How can a small protein hold on to a surface that is partly greasy and partly charged? Nonpolar side chains favor being covered, while charged ones need water or a suitable partner. That is the problem posed by this site on an AcrR-family transcriptional regulator from unclassified Gammaproteobacteria, and the starting point is a helical minibinder of 89 residues. All structures and binding effects here are computed, and none is measured.

Target: MAQRSKKDHIVACALPLFLEHGFKGTSIDMVVRASEVSKPTVYNHFPDKAALMLAVMLAWIENNKPLIMPVKDMDALDAFIRTHWLTDQAIRLYALVIGEGRRFPAARKLFWEQFDRLWQVAFGYVCERSPNLERAVVEPRLQRQLLDRLRQQ

Starting binder: SDDLINALFAAYILYTQDREAAIEYLKEKIEKLDGKKNPRIKELYERILDMLENSSNSKVDKLFKYIEKIMGLSDEEIIDKLNEYLDSQ

Predicted starting complex, target first:
């Protein structure tokens, strides 16, 4: 079992709070209670909630790197999207970033540049290696599936 | 278009799954690339491929972490910085 710093522990405890309550709905006091780390120690690591959100986003992205694998047809692509890209957590983060992202601009930038963009690169490669998948058909399908999932939020 | 940074990220994503898959990908990119139109990019891919084939996982991890750091720069700046990084290895 790997030893975890107080900083990493605070980040791990904050993620589910942001996902459940949103950025505005999560307070530092909630993080203090969930992590059992003193309020002064939390502020020593994270001067404000946006700094904490940035650390949470960085950790989440590191654990949710895109996956590339062969996909034989559109039904397999749809299943791949649901399983690996548009997971429940990913959709909650998309919704949070779109709805409240101006309150955490550094974390918002990171999410678009290093999660969303990397997935678009991954799908580009999947199309190159999948003769039955045309990029011009796949790209609009990715956008439509994301939009549909966000509308269900 | 198939720009430089997208190819570098595809190699990175594949590397995180299977180092041999990243090697195969770069070999294919080099083979398909018109060296007369893109000589600096072809040379860069060849140097990164050499790292993937011949260096420790630790060195390759550091290379890709550096690539992440410079991803916001222009293609010309990325090429210059990566060549400088590779020269120091």
């Amino acid at each position: 079992m790997a030893q975890r710093s107080k900083k990493d522990h605070i980040v791990a405890c904050a993620l589910p709070l942001f996902l459940e309550h949103g950025f505005k709905g999560t307070s530092i006091d909630m993080v203090v209670r969930a992590s059992e780390v003193s309020k002064p120690t939390v502020y020593n690591h994270f001067p404000d909630k946006a700094a904490l959100m940035l650390a949470v986003m960085l950790a989440w992205i590191e654990n949710n790197k895109p996956l590339i694998m062969p996909v034989k047809d559109m039904d397999a692509l749809d299943a791949f999207i649901r399983t690996h890209w548009l997971t429940d957590q990913a959709i909650r983060l998309y919704a949070l970033v779109i709805g409240e992202g101006r309150r955490f601009p550094a974390a918002r930038k990171l999410f678009w540049e290093q999660f969303d963009r990397l997935w678009q690169v991954a799908f580009g490669y999947v199309c190159e290696r999948s003769p039955n998948l045309e990029r011009a058909v796949v790209e609009p399908r990715l956008q439509r599936q994301l939009l549909d999932r966000l509308r269900q939020q | 278009s198939d720009d430089l940074i997208n190819a570098l990220f595809a190699a990175y994503i594949l590397y995180t799954q299977d180092r041999e898959a990243a090697i195969e990908y770069l070999k294919e990119k080099i083979e398909k690339l018109d060296g007369k139109k893109n000589p600096r990019i072809k040379e860069l891919y060849e140097r990164i491929l050499d790292m993937l084939e011949n260096s420790s996982n630790s060195k390759v991890d550091k290379l890709f972490k550096y690539i992440e750091k410079i991803m916001g720069l222009s293609d010309e700046e990325i090429i210059d910085k990566l060549n400088e990084y590779l020269d120091s290895q």

The target offers a loop, K65 to I68, beside a helical stretch where nonpolar L118, V121 and A122 and aromatic Y125 lie among polar E113, Q114, R117 and R129. Each mutant is compared with the working design, the best so far.

## Mutant 1

Q: The binder changes I to V at position 13 and E to A at position 28. I13, in helix 1, rests against target P66, I68, L118 and A122; E28, in helix 2, forms a salt bridge with target R129. How does this mutant fare?

A: It is predicted to fare worse and is dropped. No reliable bound arrangement emerges, so any reason is inference: valine may underfill the nonpolar patch, and alanine cannot pair with arginine.

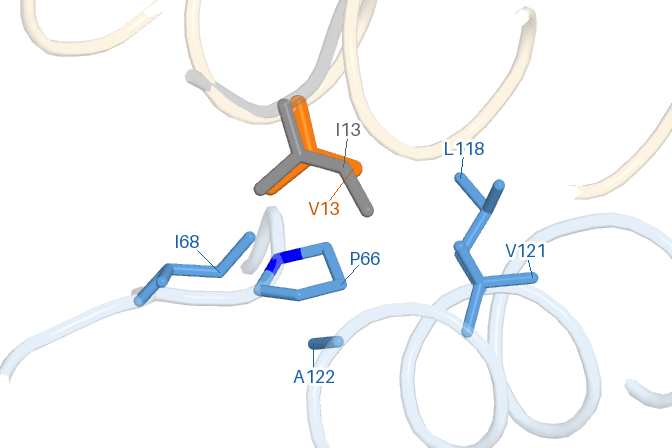
I to V at position 13, overlaid on the earlier pose near target P66, I68, L118, V121 and A122, with the old side chain gray, the new one orange and target residues blue. Dashes in these pictures mark polar contacts in a single prediction; the text goes by what most predictions agree on, which may be fewer bonds.

## Mutant 2

Q: Helix 1 changes N to D at position 6 and T to R at position 16. Binder N6 hydrogen-bonds to target R117 and touches V121; T16 has no lasting contact. Should this count as a gain of binding?

A: Yes, the predicted gain is large, and this becomes the working design. Binder D6 forms a salt bridge with target R117 and still touches V121, while binder R16 lies against target K65. Charge pairing and arginine's long reach may both help, but their shares cannot be separated.

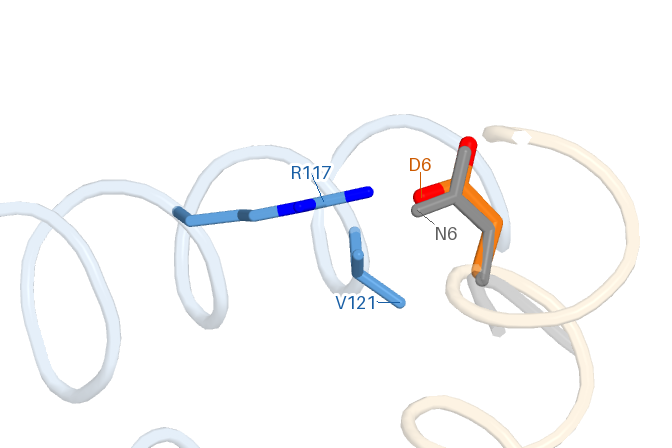
N to D at position 6, with target R117 and V121.

## Mutant 3

Q: The mutations are E to R at position 28 and K to H at position 65. Binder E28 pairs with target R129; binder K65, in helix 4, grazes target E62. True or false: binding changes very little.

A: False; predicted binding deteriorates sharply, and the working design stays. Binder R28 puts positive charge beside target R129, and H65 finds no stable partner. Repulsion in place of attraction is a likely contributor.

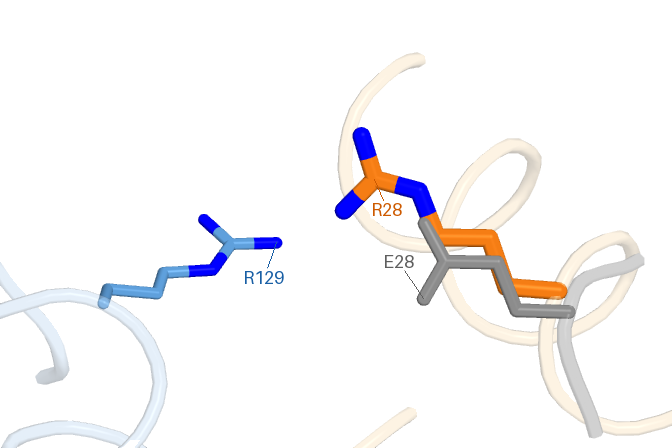
E to R at position 28, with target R129.

## Mutant 4

Q: Take D to G at position 6 and Y to D at position 25. Binder D6 contacts target R117 and V121, and Y25, in helix 2, leans on target Y125. What happens to binding?

A: It is predicted to go down, so neither mutation is kept. Binder G6 only brushes target V121, and D25 takes over target R129 from binder E28. Binder A10 and K29 gain contact with target Y125, and the backbone of binder E68 bonds to target Q114. These additions apparently do not repay the lost R117 pairing and aromatic packing.

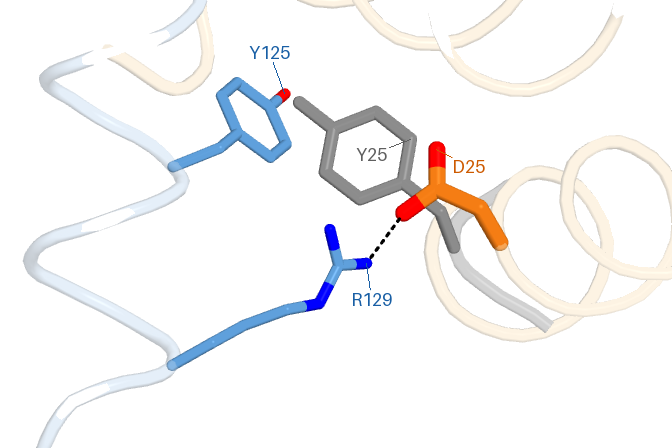
Y to D at position 25, with target Y125 and R129.

## Mutant 5

Q: Here the changes are I to N at position 5 and M to H at position 71. Binder I5, in helix 1, touches target R117; M71, in a loop, lies on target E113 and Q114. Is binding unchanged?

A: No, computed binding goes down, and the mutant is set aside. Binder H71 touches and hydrogen-bonds to both target residues, while N5 nearly loses target R117 and binder F9 picks it up. The contacts do not clearly explain the decline, though asparagine is a poorer helix former than isoleucine.

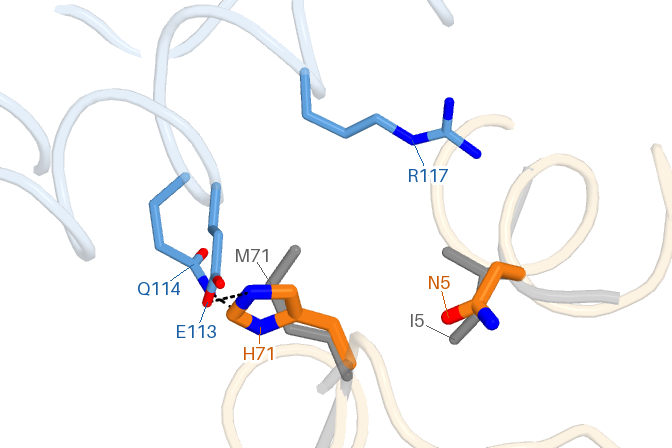
M to H at position 71 and I to N at position 5, with target E113, Q114 and R117.

## Mutant 6

Q: Consider Q to D at position 17 and E to A at position 68. Binder Q17, in helix 1, lies against target L67 and I68 and hydrogen-bonds to the I68 backbone. Binder E68, in helix 4, pairs with target K65 and touches Q114. How does the mutant compare?

A: It fares worse in the prediction and is not kept. Binder D17 loses the target loop, and A68 hardly reaches target Q114. Binder K29 gains a salt bridge with target E128, but binder R16 now faces the like charge of target K65. Both replacements are probably too short for the old contacts.

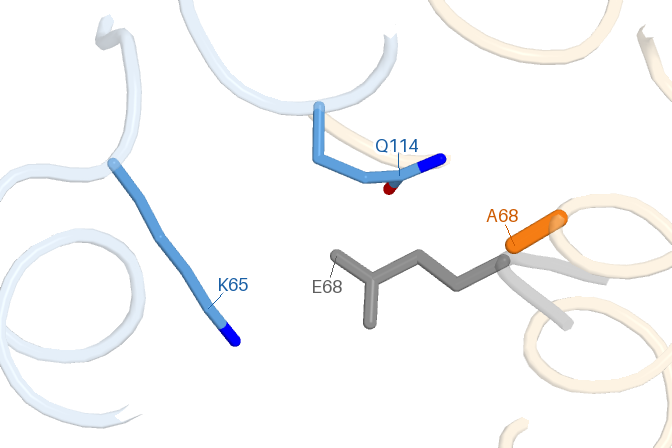
E to A at position 68, with target K65 and Q114.

## Mutant 7

Q: The binder changes D to S at position 6 and Q to H at position 17. D6 pairs with target R117, and Q17 holds target L67 and I68. Is this a gain-of-binding mutant?

A: No, a large loss is predicted, and the working design stands. The complex cannot be modelled with confidence. Serine lacks aspartate's charge, and histidine's ring may not reproduce glutamine's backbone hydrogen bond.

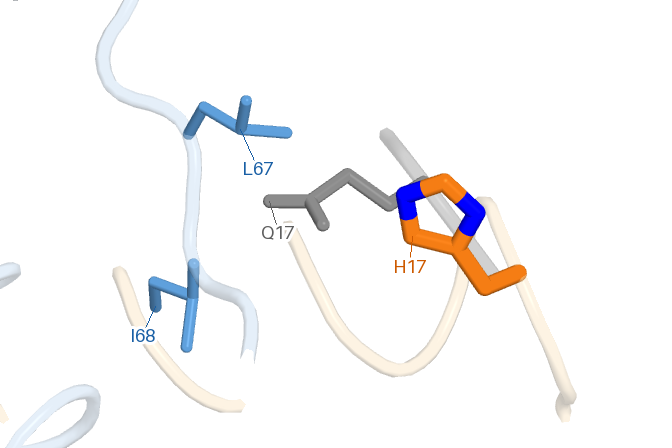
Q to H at position 17, with target L67 and I68.

## Mutant 8

Q: Try L to I at position 14 and Q to L at position 17. Binder L14, in helix 1, touches target I68 and Y125; Q17 bonds to the target's I68 backbone. True or false: binding barely changes.

A: False; predicted binding deteriorates greatly, and both mutations are dropped. With no trustworthy pose, the cause is uncertain. Leucine's side chain cannot hydrogen-bond, and isoleucine branches nearer the backbone, which may spoil the fit at 14.

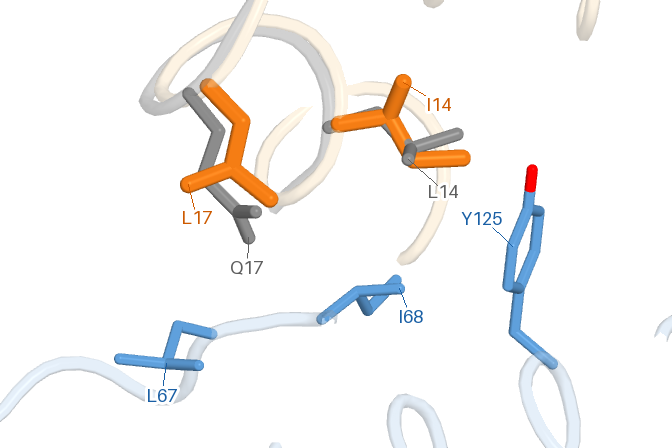
Q to L at position 17 and L to I at position 14, overlaid on the earlier pose near target L67, I68 and Y125.

## Mutant 9

Q: The mutations are E to L at position 68 and M to Q at position 71. Binder E68 pairs with target K65 and touches Q114; M71 rests on target E113 and Q114. What happens to binding?

A: It is predicted to rise greatly, making this the working design. Binder L68 contacts target Q114 and L118, and Q71 stays on target E113. Binder F9 gains target R117, while binder D2 loses its salt bridge to R117 and I13 leaves target P66. Covering L118 may be worth more than exposed charge pairs, although glutamine could share the credit.

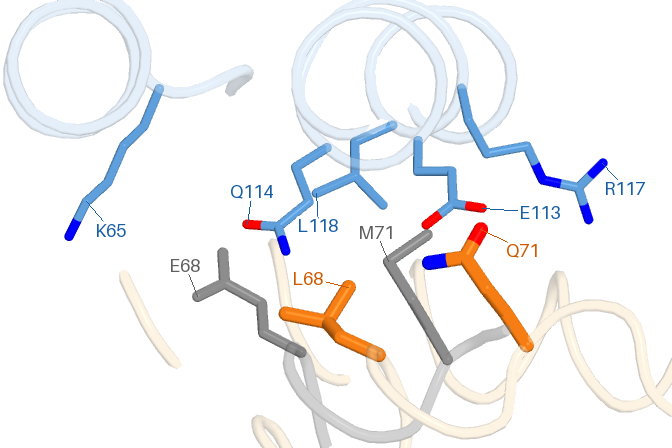
E to L at position 68 and M to Q at position 71, with target K65, E113, Q114, R117 and L118.

## Mutant 10

Q: The binder changes Q to N at position 17 and E to D at position 28. Q17 holds target L67 and I68, and E28 pairs with target R129. Does this leave binding unchanged?

A: No, modelled binding falls steeply, and the mutant is discarded. Each side chain is one carbon shorter. Binder D28 keeps the salt bridge, but N17 scarcely meets the target loop and loses the backbone bond, suggesting that reach matters at 17.

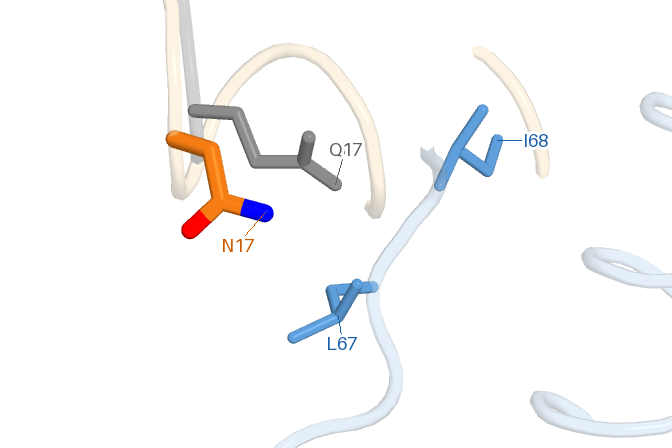
Q to N at position 17, with target L67 and I68.

## Mutant 11

Q: Take F to L at position 9 and Q to S at position 71. Binder F9, in helix 1, contacts target R117, L118 and V121; Q71 touches target E113. How does this mutant fare?

A: It is predicted to fare about equally, so the working design stays. Binder L9 keeps the same partners, suggesting that no aromatic ring is needed. S71 leaves target E113 and grazes R117. Both mutations may be neutral, or their effects may cancel.

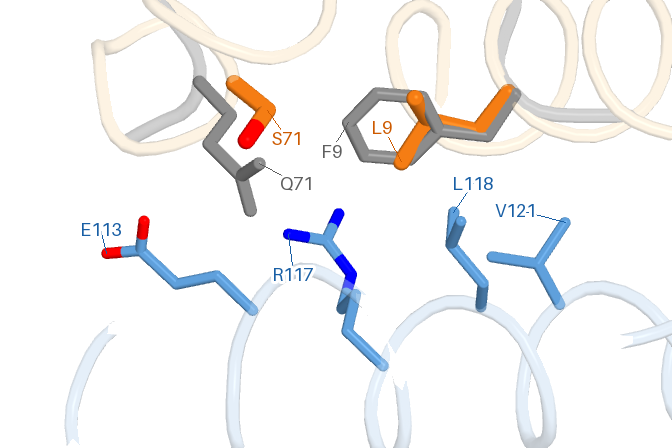
F to L at position 9 and Q to S at position 71, with target E113, R117, L118 and V121.

## Mutant 12

Q: Consider A to W at position 10 and Q to H at position 71. Binder A10, in helix 1, lightly touches target I68, V121 and Y125; Q71 lies on target E113. Should this count as a gain of binding?

A: No, it loses heavily in the prediction and is not kept. No dependable pose is found. Histidine at 71 is compatible with a bound pose in mutant 5, so suspicion falls on tryptophan crowding a space that suits alanine.

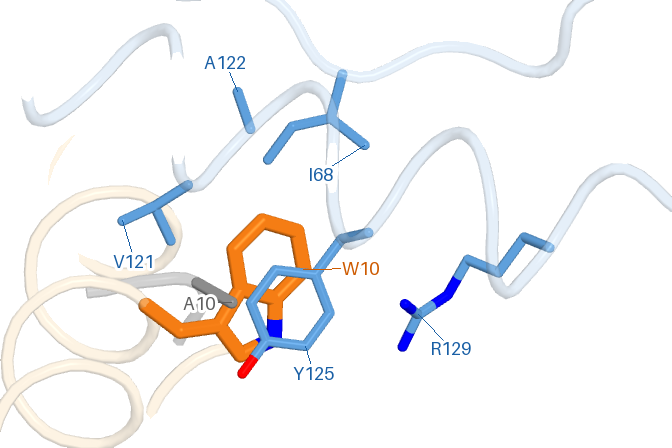
A to W at position 10, with target I68, V121, A122, Y125 and R129.

## Mutant 13

Q: The changes are I to L at position 13 and E to R at position 28. Binder I13 now nestles among target L67, I68, L118, V121 and A122; E28 pairs with target R129. True or false: binding changes very little.

A: False; computed binding deteriorates, and the mutant is dropped. Binder L13 keeps most partners, trading target L67 for P66, while binder R16 loses a hydrogen bond to the P66 backbone. Binder R28 again meets the like charge of target R129, a plausible cause shared with mutant 3.

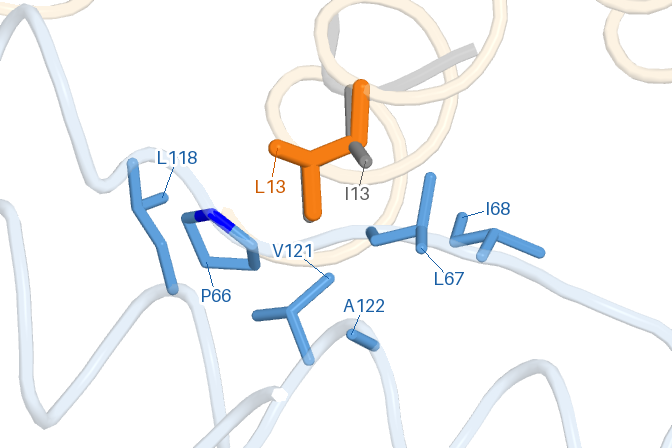
I to L at position 13, with target P66, L67, I68, L118, V121 and A122.

## Mutant 14

Q: Try I to A at position 13 and R to Q at position 16. Binder I13 sits in the nonpolar patch; R16 lies along target K65, despite their like charges, and bonds to the target's P66 backbone. What happens to binding?

A: It is predicted to drop sharply, so the working design stands. The bound arrangement is too uncertain to read. Alanine probably leaves a gap in the patch, and glutamine may lack arginine's reach.

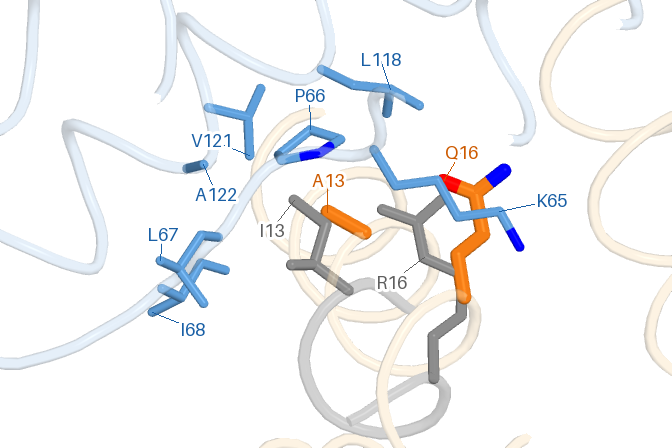
I to A at position 13 and R to Q at position 16, with target K65, P66, L67, I68, L118, V121 and A122.

## Mutant 15

Q: The binder changes D to P at position 6 and L to A at position 68. D6 pairs with target R117, and L68 covers target Q114 and L118. Is binding unchanged?

A: No, predicted binding goes far down, and neither mutation is kept. Binder P6 only skims target R117 and V121, and A68 skims target E113 and Q114. Binder Y12 also loses target L118. Lost charge pairing and nonpolar cover probably both hurt, and proline may distort helix 1.

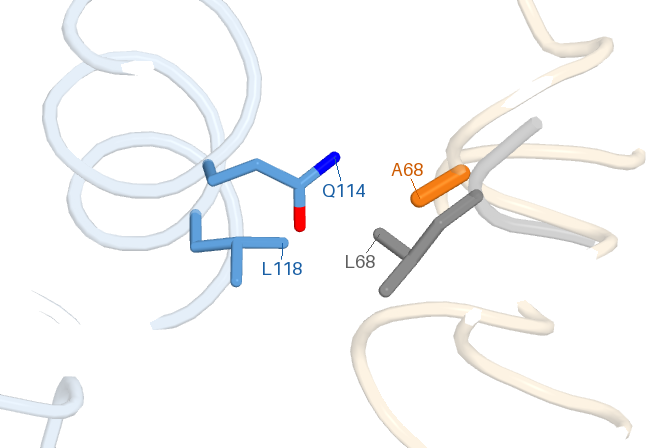
L to A at position 68, with target Q114 and L118.

## Mutant 16

Q: The mutations are I to W at position 5 and Y to W at position 25. Binder I5 now only grazes target R117, and Y25 rests on target Y125. How does this mutant compare?

A: It is predicted to fare far worse and is set aside. Both tryptophans keep the old contacts, binder D2 regains its salt bridge with target R117, and binder Y12 hydrogen-bonds to target K65. The contacts do not explain the loss.

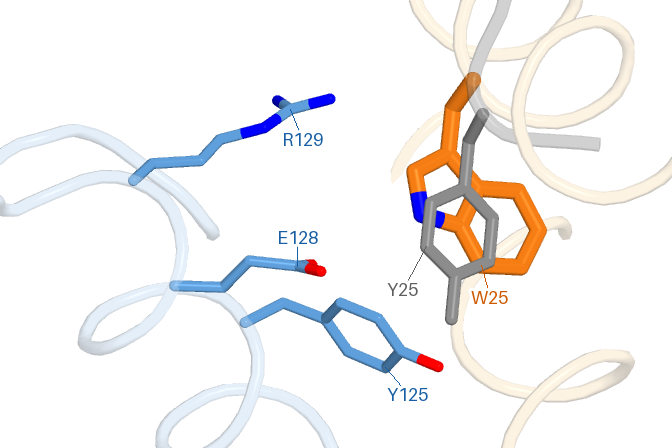
Y to W at position 25, with target Y125, E128 and R129.

## Mutant 17

Q: Take F to L at position 9 and Y to F at position 85. Binder F9 touches target R117, L118 and V121; Y85, in helix 5, has no lasting target contact. Is this a gain-of-binding mutant?

A: Yes, it gains predicted binding and becomes the working design. Binder L9 contacts target L118 and V121, F85 stays clear of the target, and binder Q71 gains a hydrogen bond to the target's E113 backbone. That bond may help, and serine at 71 does not make it in mutant 11. An indirect effect of F85 is also possible.

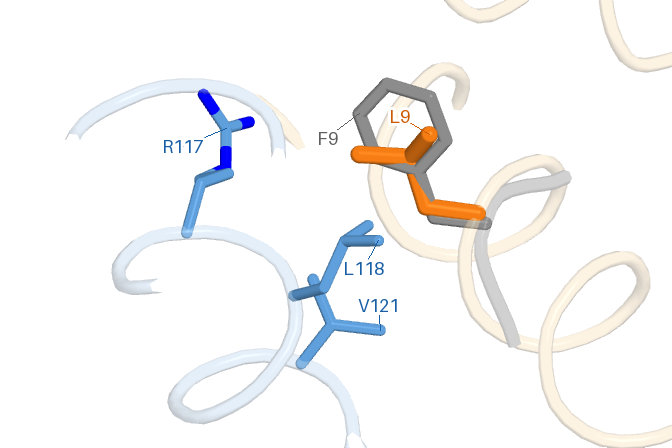
F to L at position 9, with target R117, L118 and V121.

## The resulting design

Mutant 17 is the best overall, with a confidently modelled interface and far better predicted binding than the start. It carries N to D at 6, F to L at 9, T to R at 16, E to L at 68, M to Q at 71 and Y to F at 85.

Final binder: SDDLIDALLAAYILYRQDREAAIEYLKEKIEKLDGKKNPRIKELYERILDMLENSSNSKVDKLFKYILKIQGLSDEEIIDKLNEFLDSQ

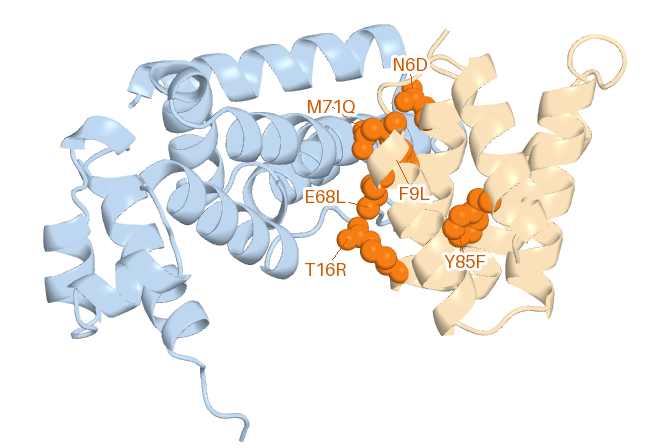
The whole final complex, with the target pale blue, the binder pale orange and side chains that differ from the start as orange spheres.

## What this target wants

Because the mutations come in pairs, preferences at single positions are inferences. The predictions favor a nonpolar center: binder L9, Y12, I13, L14 and L68 together covering the target's patch from L67 and I68 to L118, V121, A122 and Y125. Binder Y25 adds aromatic packing on target Y125.

Around that center, they favor acidic side chains at binder positions 6 and 28, facing target R117 and R129. Glutamine at 17 has the length and amide to bond to the target's I68 backbone, and every mutant replacing it fares worse. Binder R16 beside target K65 and Q71 beside target E113 accompany predicted gains, though their own contributions are less certain.

The predictions argue against shrinking binder positions 13, 17 or 68, removing the charge at 6, placing positive charge at 28, and introducing tryptophan at 10 or at 5 and 25 together.